Mutations in an antibody Fv against the ribonuclease P protein

The target was the bacterial ribonuclease P protein component: MLVLSLEADSASSTVLLALPRNCRLLKPGDFRRVFSSGKRSADVYFTVLARNNGLGRARLGLAISKKRCRRAVDRNHLKRLIRESFRESQTLLSGMDIVVLNKRFIPETRNRRYFVSLSKHWRVLIEKCGQSSPF

The starting Fv, numbered sequentially along each chain, was: VH: QVQLVQSGAEVKKPGASVKVSCKAFGYISLKVIIHWVRQAPGQGLEWVGWIYIDNGETNYAQKFQGRVTMTRDTSISTAYMELSRLRSDDTAVYYCARLIVGKPAFDIWGQGTMVTVSS VL: DIQMTQSPSSVSASVGDRVTIACRASESIYKDLNWYQQRPGKAPQLLIYAASNLHSGVPSRFSGSGSGTDFTLTINSLQPEDFATYYCQQIYSDPLTFGGGTKLEIK

The predicted pose of the binder on its target:
């Protein structure tokens, strides 16, 4: 079952299946700042942290733990889901540095549940880090 | 709508300090970054730094590190920029401008505060 | 630091003319470029964000294009109120930097 089976997408999906380097948190210091001062949203699937970065771009970091998700195939599946959901919301998330942490893996979870979860987290954190979007 | 109103013009001597205020009016949210930008007479725009109003986190351009301090008072929706050890080339108009999540630009600017440093 | 180079530094034009202003970044900033208009004695005002998106209330005679390192602001059919100084800004990485400005003067 492919993450992308939920989206029939054209130009935006072909270039951005993987996040470009400009949209990724790469430096340990950037992760540390999100962990120390970030706003939080959590559910059964994820903990998501976000802070304002003073830039015009949204950046994403992933902290997908082997302890909570033992199989590499499952971790890579989660990473792809998170990246795709982030990419689709990237304009609305501009100005935020975001870190997604996985919770204990729940087998046989449908992709739609992960996408609904992430969409809600994005909306909550947009509100906590900024003004509510009229969108 | 939201408006940023800055304190009045200042005349200072070299070696002094100046503190410029930027007060928000309209729908007020603490979840905003206030950037400071200056413009010397007849010159372009130069970024000084920013403060996140919610938690007071700051980020300064290296040129100003050690001489600039940005603070805020959330109870009166006001950001401040203080520049110390002034010299004549600090003569400029100092602007505050906001950055919010989802809008990757400075969409609202204060009117500017002229700071003149002369002996 | 990312340097932003604007050209020309000034341009003389008449009402009704089409003017093009260039902005070049010293390294790729993708589409994280904004354009501001500054009338004499006034604060800058946002015209275009994310290279090509018109800010609310800005006339459609303004347009922006480009990505990577090369960007253009175009003003079609100049009006008297368009005579001002124009600045590009990268908002991709700190320190945030502006172009040197382009002064648009009436011929």
């Amino acid at each position: 079952m492919l993450v992308l089976s939920l989206e029939a997408d054209s130009a935006s999906s072909t270039v951005l299946l993987a996040l470009p380097r400009n949209c990724r948190l790469l430096k340990p210091g950037d992760f540390r700042r999100v962990f120390s001062s970030g706003k939080r949203s959590a559910d059964v699937y994820f903990t998501v942290l976000a802070r304002n970065n003073g830039l015009g771009r949204a950046r994403l970091g992933l902290a997908i733990s082997k302890k909570r998700c033992r199989r590499a195939v499952d971790r890579n599946h989660l990473k792809r889901l998170i990246r795709e959901s982030f990419r689709e919301s990237q304009t609305l998330l501009s100005g935020m540095d975001i870190v997604v942490l996985n919770k204990r893996f729940i087998p046989e979870t449908r992709n739609r549940r992960y996408f609904v979860s992430l969409s809600k987290h994005w909306r909550v954190l947009i509100e906590k880090c900024g003004q509510s979007s009229p969108f | 709508q939201v408006q940023l109103v800055q304190s009045g013009a200042e005349v200072k001597k070299p070696g002094a300090s100046v503190k410029v205020s930027c007060k928000a009016f309209g729908y007020i949210s603490l979840k905003v970054i206030i950037h400071w930008v200056r413009q010397a007479p007849g010159q372009g725009l130069e970024w000084v730094g920013w403060i996140y109003i919610d938690n007071g986190e700051t980020n300064y351009a290296q040129k100003f590190q050690g001489r600039v301090t940005m603070t805020r008072d959330t109870s009166i929706s006001t950001a401040y920029m203080e520049l110390s050890r002034l010299r004549s080339d600090d003569t400029a108009v100092y602007y505050c401008a906001r950055l919010i999540v989802g809008k990757p630009a400075f969409d609202i600017w204060g009117q500017g505060t002229m700071v003149t440093v002369s002996s | 630091d990312i340097q932003m180079t604007q050209s020309p530094s000034s341009v003389s034009a008449s009402v009704g003319d089409r003017v093009t202003i260039a902005c070049r970044a010293s390294e790729s900033i993708y589409k994280d470029l904004n354009w501001y208009q500054q009338r004499p004695g006034k604060a800058p005002q946002l015209l275009i964000y994310a290279a090509s998106n018109l800010h609310s209330g800005v006339p459609s005679r303004f347009s922006g294009s480009g990505s990577g390192t090369d960007f253009t602001l175009t003003i079609n059919s100049l009006q008297p109120e368009d005579f001002a100084t124009y600045y590009c800004q990268q908002i991709y990485s700190d320190p945030l930097t502006f172009g040197g400005g382009t002064k648009l003067e009436i011929k």

Structures and outcomes alike were computed rather than measured, each effect coming from a comparison of predicted interfaces.

1. The first mutant combined heavy-chain Y52I with light-chain D32E and I91A. Tyr52 had hydrogen-bonded to target Asn52 and Cys129, Asp32 had formed a salt bridge with target Arg57, and Ile91 had rested against target Leu55 and Gly56. The mutant was predicted to be a far weaker binder than the starting design, which remained the parent. The pose shifted, and although Glu32 kept the salt bridge, Ile52 lost both hydrogen bonds and Ala91 lost its packing. Removing the aromatic hydroxyl or the nonpolar bulk may have hurt, but no mutation was tested separately.

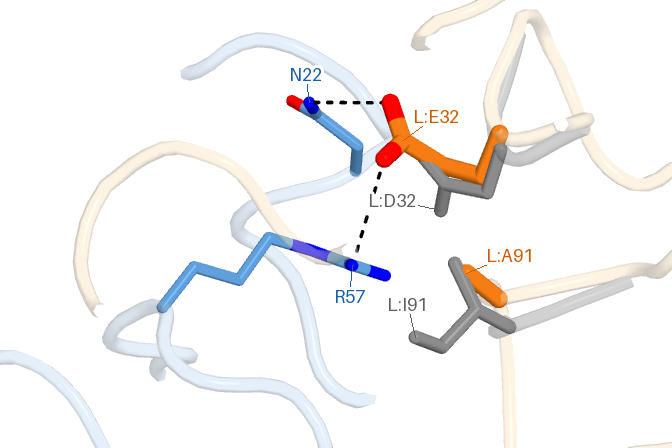
Light-chain D32E and I91A near target Asn22 and Arg57, with the old binder laid onto the new pose, old side chains gray, new ones orange and target residues blue. Each close-up shows one of several predicted models, with close polar atoms joined by dashes; some don't hold up in repeat predictions, and the text doesn't count them.

2. Light-chain I29D changed a CDR-L1 residue that had no stable contact with the target. With this mutation, predicted association seemed to hold, and the parent was kept. Asp29 did not engage the target either, which may explain why a new charge mattered so little.

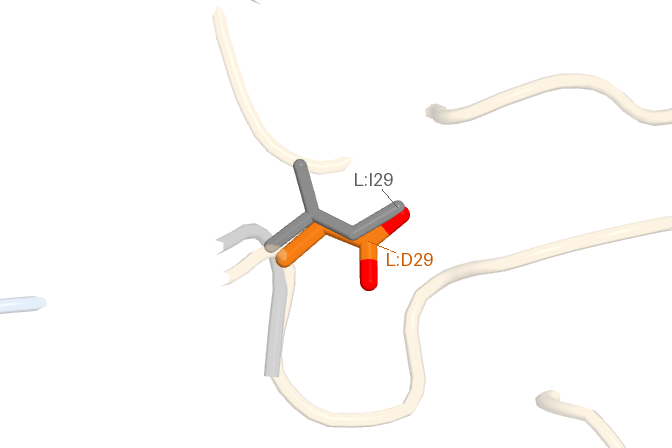
Light-chain I29D, with no target residue close enough to draw.

3. Light-chain I29V shortened the same noncontacting isoleucine by one carbon. Its computed binding was judged equivalent, so Ile29 stayed. Valine also formed no lasting contact, suggesting that this side chain contributed little to recognition.

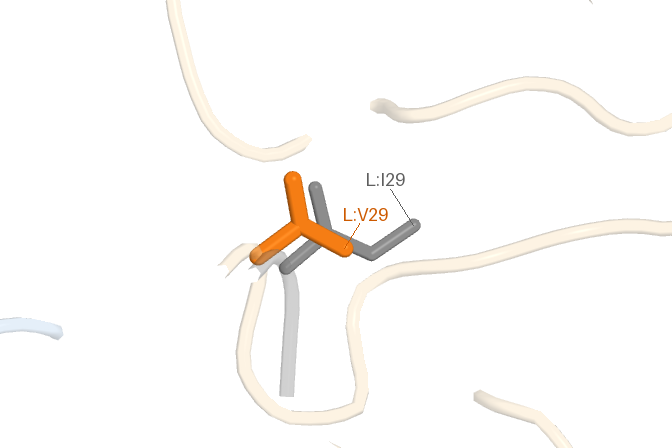
Light-chain I29V, too far from the target for any target residue to appear.

4. Heavy-chain D54K reversed the charge of a CDR-H2 aspartate that had formed a salt bridge with target Lys39. Carrying D54K, the Fv was predicted to be a stronger binder, and it became the parent. In a shifted pose, Lys54 lay against target Gly130 and hydrogen-bonded to the Ser132 backbone. Heavy-chain Tyr52 gained a bond to the target's Gly130 backbone, while heavy-chain Lys31 let go of target Glu127 through Cys129. Lysine's reach and hydrogen-bond-donating tip plausibly suited the carbonyls of the target's C-terminal tail, though the wider rearrangement may also have contributed.

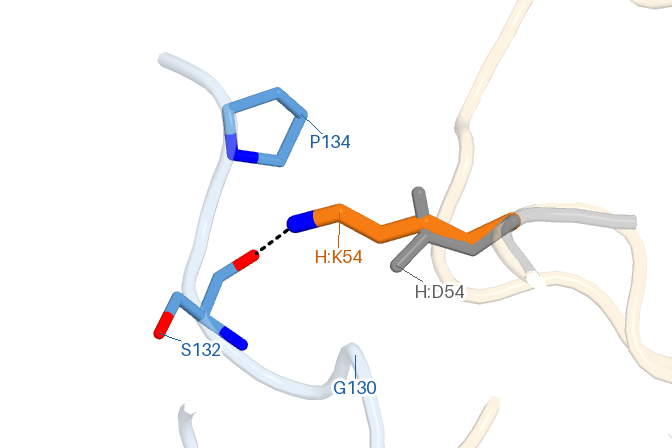
Heavy-chain D54K near target Gly130, Ser132 and Pro134, with the old binder laid onto the new pose.

5. Heavy-chain V101L enlarged a CDR-H3 residue that now touched target Ser94. The prediction suggested little change in affinity, and the mutation was set aside. Leu101 met target Gln131 instead, perhaps exchanging one modest contact for another.

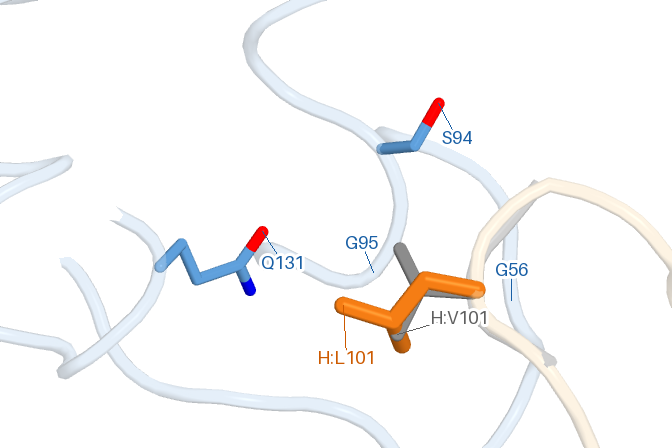
Heavy-chain V101L with target Gly56, Ser94, Gly95 and Gln131.

6. Light-chain Y92E replaced a CDR-L3 tyrosine that leaned on target Asn22 and hydrogen-bonded through its backbone to target Arg57. The mutant was expected to bind about as tightly as the parent, which was retained. Glu92 lost the Asn22 contact but kept the backbone bond, which needs no particular side chain. New contacts between heavy-chain Leu30 and the target's tail may have offset the loss.

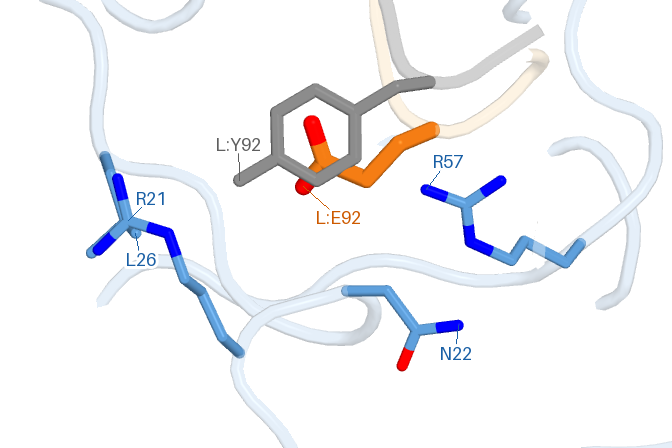
Light-chain Y92E with target Arg21, Asn22, Leu26 and Arg57.

7. Light-chain I91Y altered the neighbouring residue, which touched target Leu55 and also used its backbone to bond to target Arg57. This mutant was modelled as an about equally effective binder and was not carried forward. Tyr91 kept the bond but left Leu55. As at position 92, the backbone may have mattered more than the side chain in this pose.

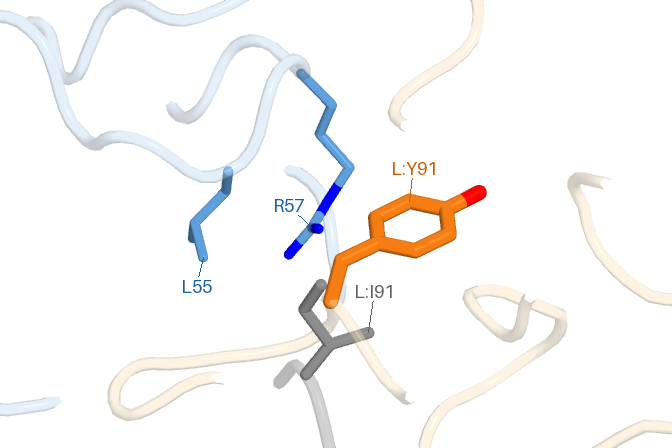
Light-chain I91Y beside target Leu55 and Arg57.

8. Heavy-chain L99F put an aromatic ring where a CDR-H3 leucine had contacted target Leu55. With L99F, predicted association seemed to improve, and this mutant, still carrying D54K, became the parent. Phe99 kept the Leu55 contact and also reached target Gly54 and Gln131. The broader ring probably helped by spanning the target's loop and tail, although heavy-chain Ile33 and His35 lost their hold on target Gly54.

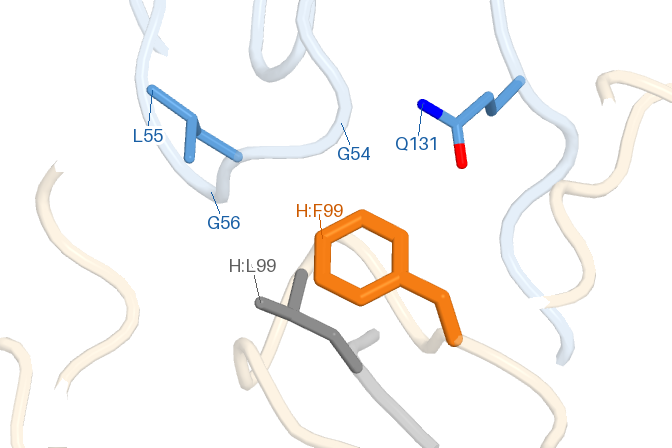
Heavy-chain L99F with target Gly54, Leu55, Gly56 and Gln131.

9. Heavy-chain E57D shortened a CDR-H2 glutamate that had a salt bridge to target Arg51 and hydrogen bonds to target Asn52. Against the parent, its computed binding was judged about the same, and Glu57 stayed. Asp57 gave up those strand residues and paired with target Lys39, so a different salt bridge may have compensated.

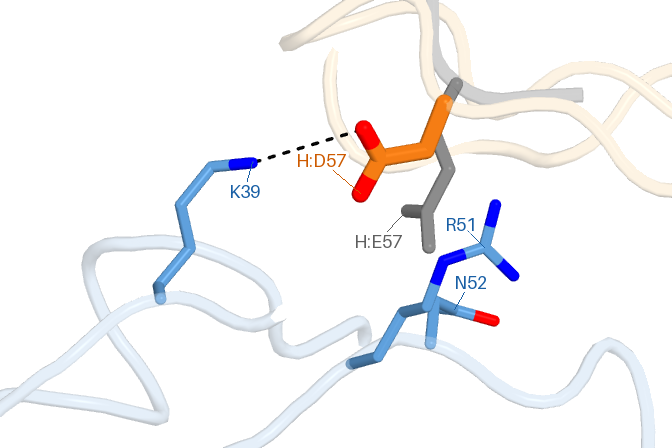
Heavy-chain E57D with target Lys39, Arg51 and Asn52.

10. Heavy-chain V101I came together with light-chain Y30T and Y92F. Val101 had touched target Gly56, Ser94 and Gln131, both tyrosines had met target Asn22, and Tyr92 had also contacted target Arg57. Carrying all three, the Fv was predicted to be a far weaker binder, so the parent stood. Ile101 retained only Ser94, Thr30 still met Asn22, and Phe92 lay against target Arg21, Asn22 and Leu26 with its backbone bond intact. Thinner CDR-H3 packing may have contributed, but the contacts did not explain so large a loss.

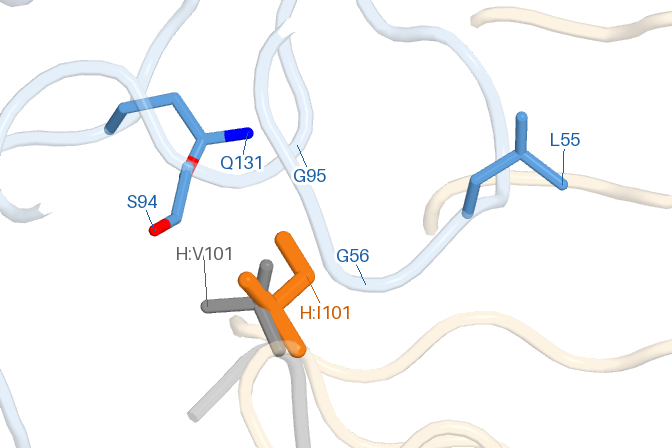
Heavy-chain V101I with target Leu55, Gly56, Ser94, Gly95 and Gln131.

11. Heavy-chain I33F enlarged a CDR-H1 residue that sat against target Asn52 and Gln131. It was flagged as probably neutral for predicted affinity and was not kept. Phe33 held Asn52 and exchanged Gln131 for target Gly54, so the ring apparently redistributed packing without improving it.

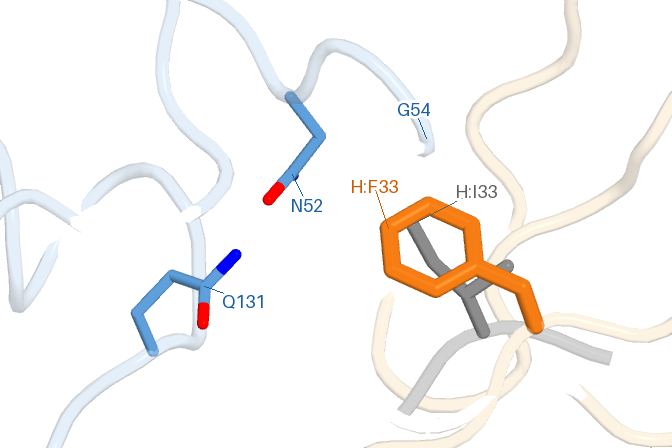
Heavy-chain I33F with target Asn52, Gly54 and Gln131.

12. Heavy-chain S29F and I33R were combined with light-chain Y92G. Ser29 had hydrogen-bonded to target Ser132, Ile33 had touched target Asn52 and Gln131, and Tyr92 had lain against target Asn22 and Arg57. The mutant was expected to bind far more weakly, leaving the parent unchanged. Phe29 found no stable partner, and Gly92 kept only its backbone bond to Arg57. Arg33 hydrogen-bonded to target Asn52 and the backbones of Asn53 and Gly95. Lost packing or the cost of burying a charge may have outweighed these new bonds, but the effects could not be separated.

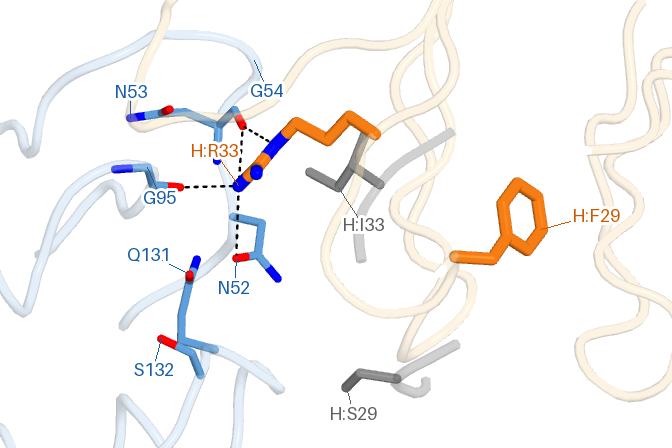
Heavy-chain I33R and S29F with target Asn52, Asn53, Gly95, Gln131 and Ser132.

13. Heavy-chain N55K changed a CDR-H2 residue that only grazed target Lys39. The mutant was predicted to bind about as well as the parent and was not adopted. Lys55 merely brushed target Lys128, probably too lightly to matter.

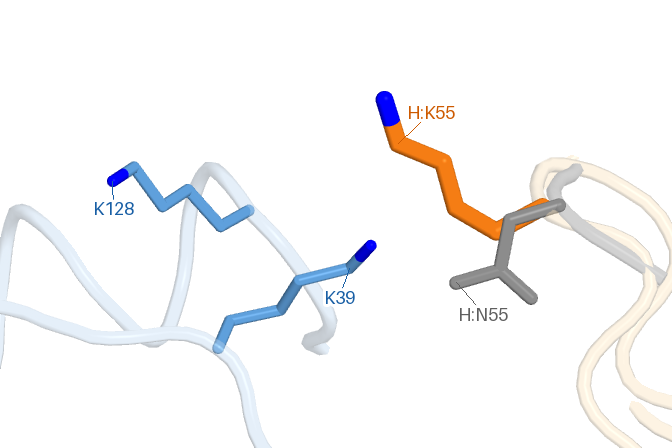
Heavy-chain N55K with target Lys39 and Lys128.

14. Heavy-chain N55K, E57D and F99L were made together, the third restoring the starting leucine. Asn55 had grazed target Lys39, Glu57 had held target Arg51 and Asn52, and Phe99 had covered target Gly54, Leu55 and Gln131. With these mutations, predicted association seemed to improve, and the mutant replaced the parent. The pose shifted: Lys55 settled against target Cys129 and Gly130, Asp57 hydrogen-bonded to target Asn52, and Leu99 kept only Leu55. Heavy-chain Ile28 and Leu30 gained contacts with target Phe135 and Pro134, respectively. N55K and E57D had each been neutral alone, and leucine had trailed phenylalanine, so the gain likely depended on the combination and its new pose.

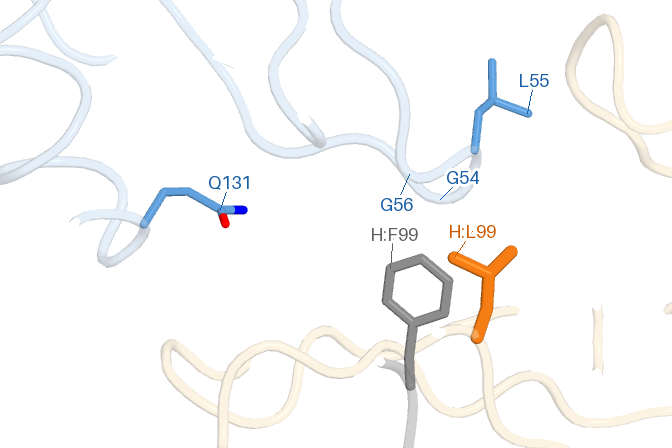
Heavy-chain F99L with target Gly54, Leu55, Gly56 and Gln131.

Mutant 14 was the best design overall, with predicted binding far better than the start's. It differed from the start by heavy-chain D54K, N55K and E57D: VH: QVQLVQSGAEVKKPGASVKVSCKAFGYISLKVIIHWVRQAPGQGLEWVGWIYIKKGDTNYAQKFQGRVTMTRDTSISTAYMELSRLRSDDTAVYYCARLIVGKPAFDIWGQGTMVTVSS VL: DIQMTQSPSSVSASVGDRVTIACRASESIYKDLNWYQQRPGKAPQLLIYAASNLHSGVPSRFSGSGSGTDFTLTINSLQPEDFATYYCQQIYSDPLTFGGGTKLEIK

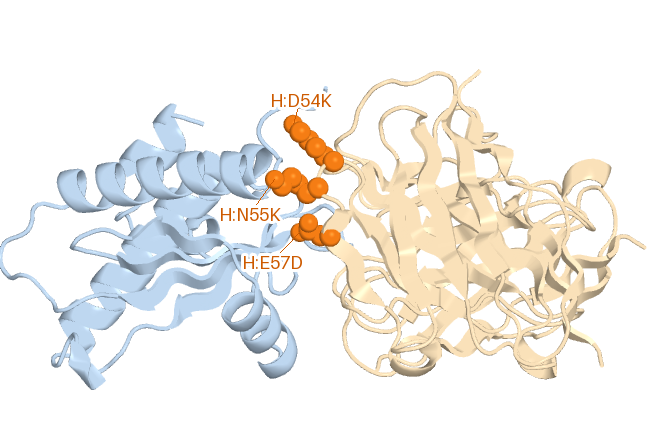
The final complex, with the target pale blue, the binder pale orange and side chains that differ from the start shown as orange spheres.

The predictions favored a binder that held both the target's Asn52 to Arg57 segment and its C-terminal tail. In the heavy chain, that meant lysines at 54 and 55 against the tail, together with a short acid at 57 facing target Asn52. Heavy-chain Tyr52 linked both regions with its ring and hydrogen bonds. Heavy-chain Ile33, His35 and Trp50 packed around target Gly54, while nonpolar heavy-chain Ile28 and Leu30 met target Phe135. Heavy-chain position 99 supplied a hydrophobic contact to target Leu55, with phenylalanine preferred in one background and leucine sufficient in the best. In the light chain, acidic Asp32 and the backbones of 91 and 92 held target Arg57, and tyrosines at 30 and 92 lay against target Asn22.

The predictions gave no reward for changing light-chain 29, or for extra bulk alone at light-chain 91 or heavy-chain 33 and 101. They strongly disfavored the three combinations that replaced an interface tyrosine along with other contacting residues, though no single mutation could be blamed.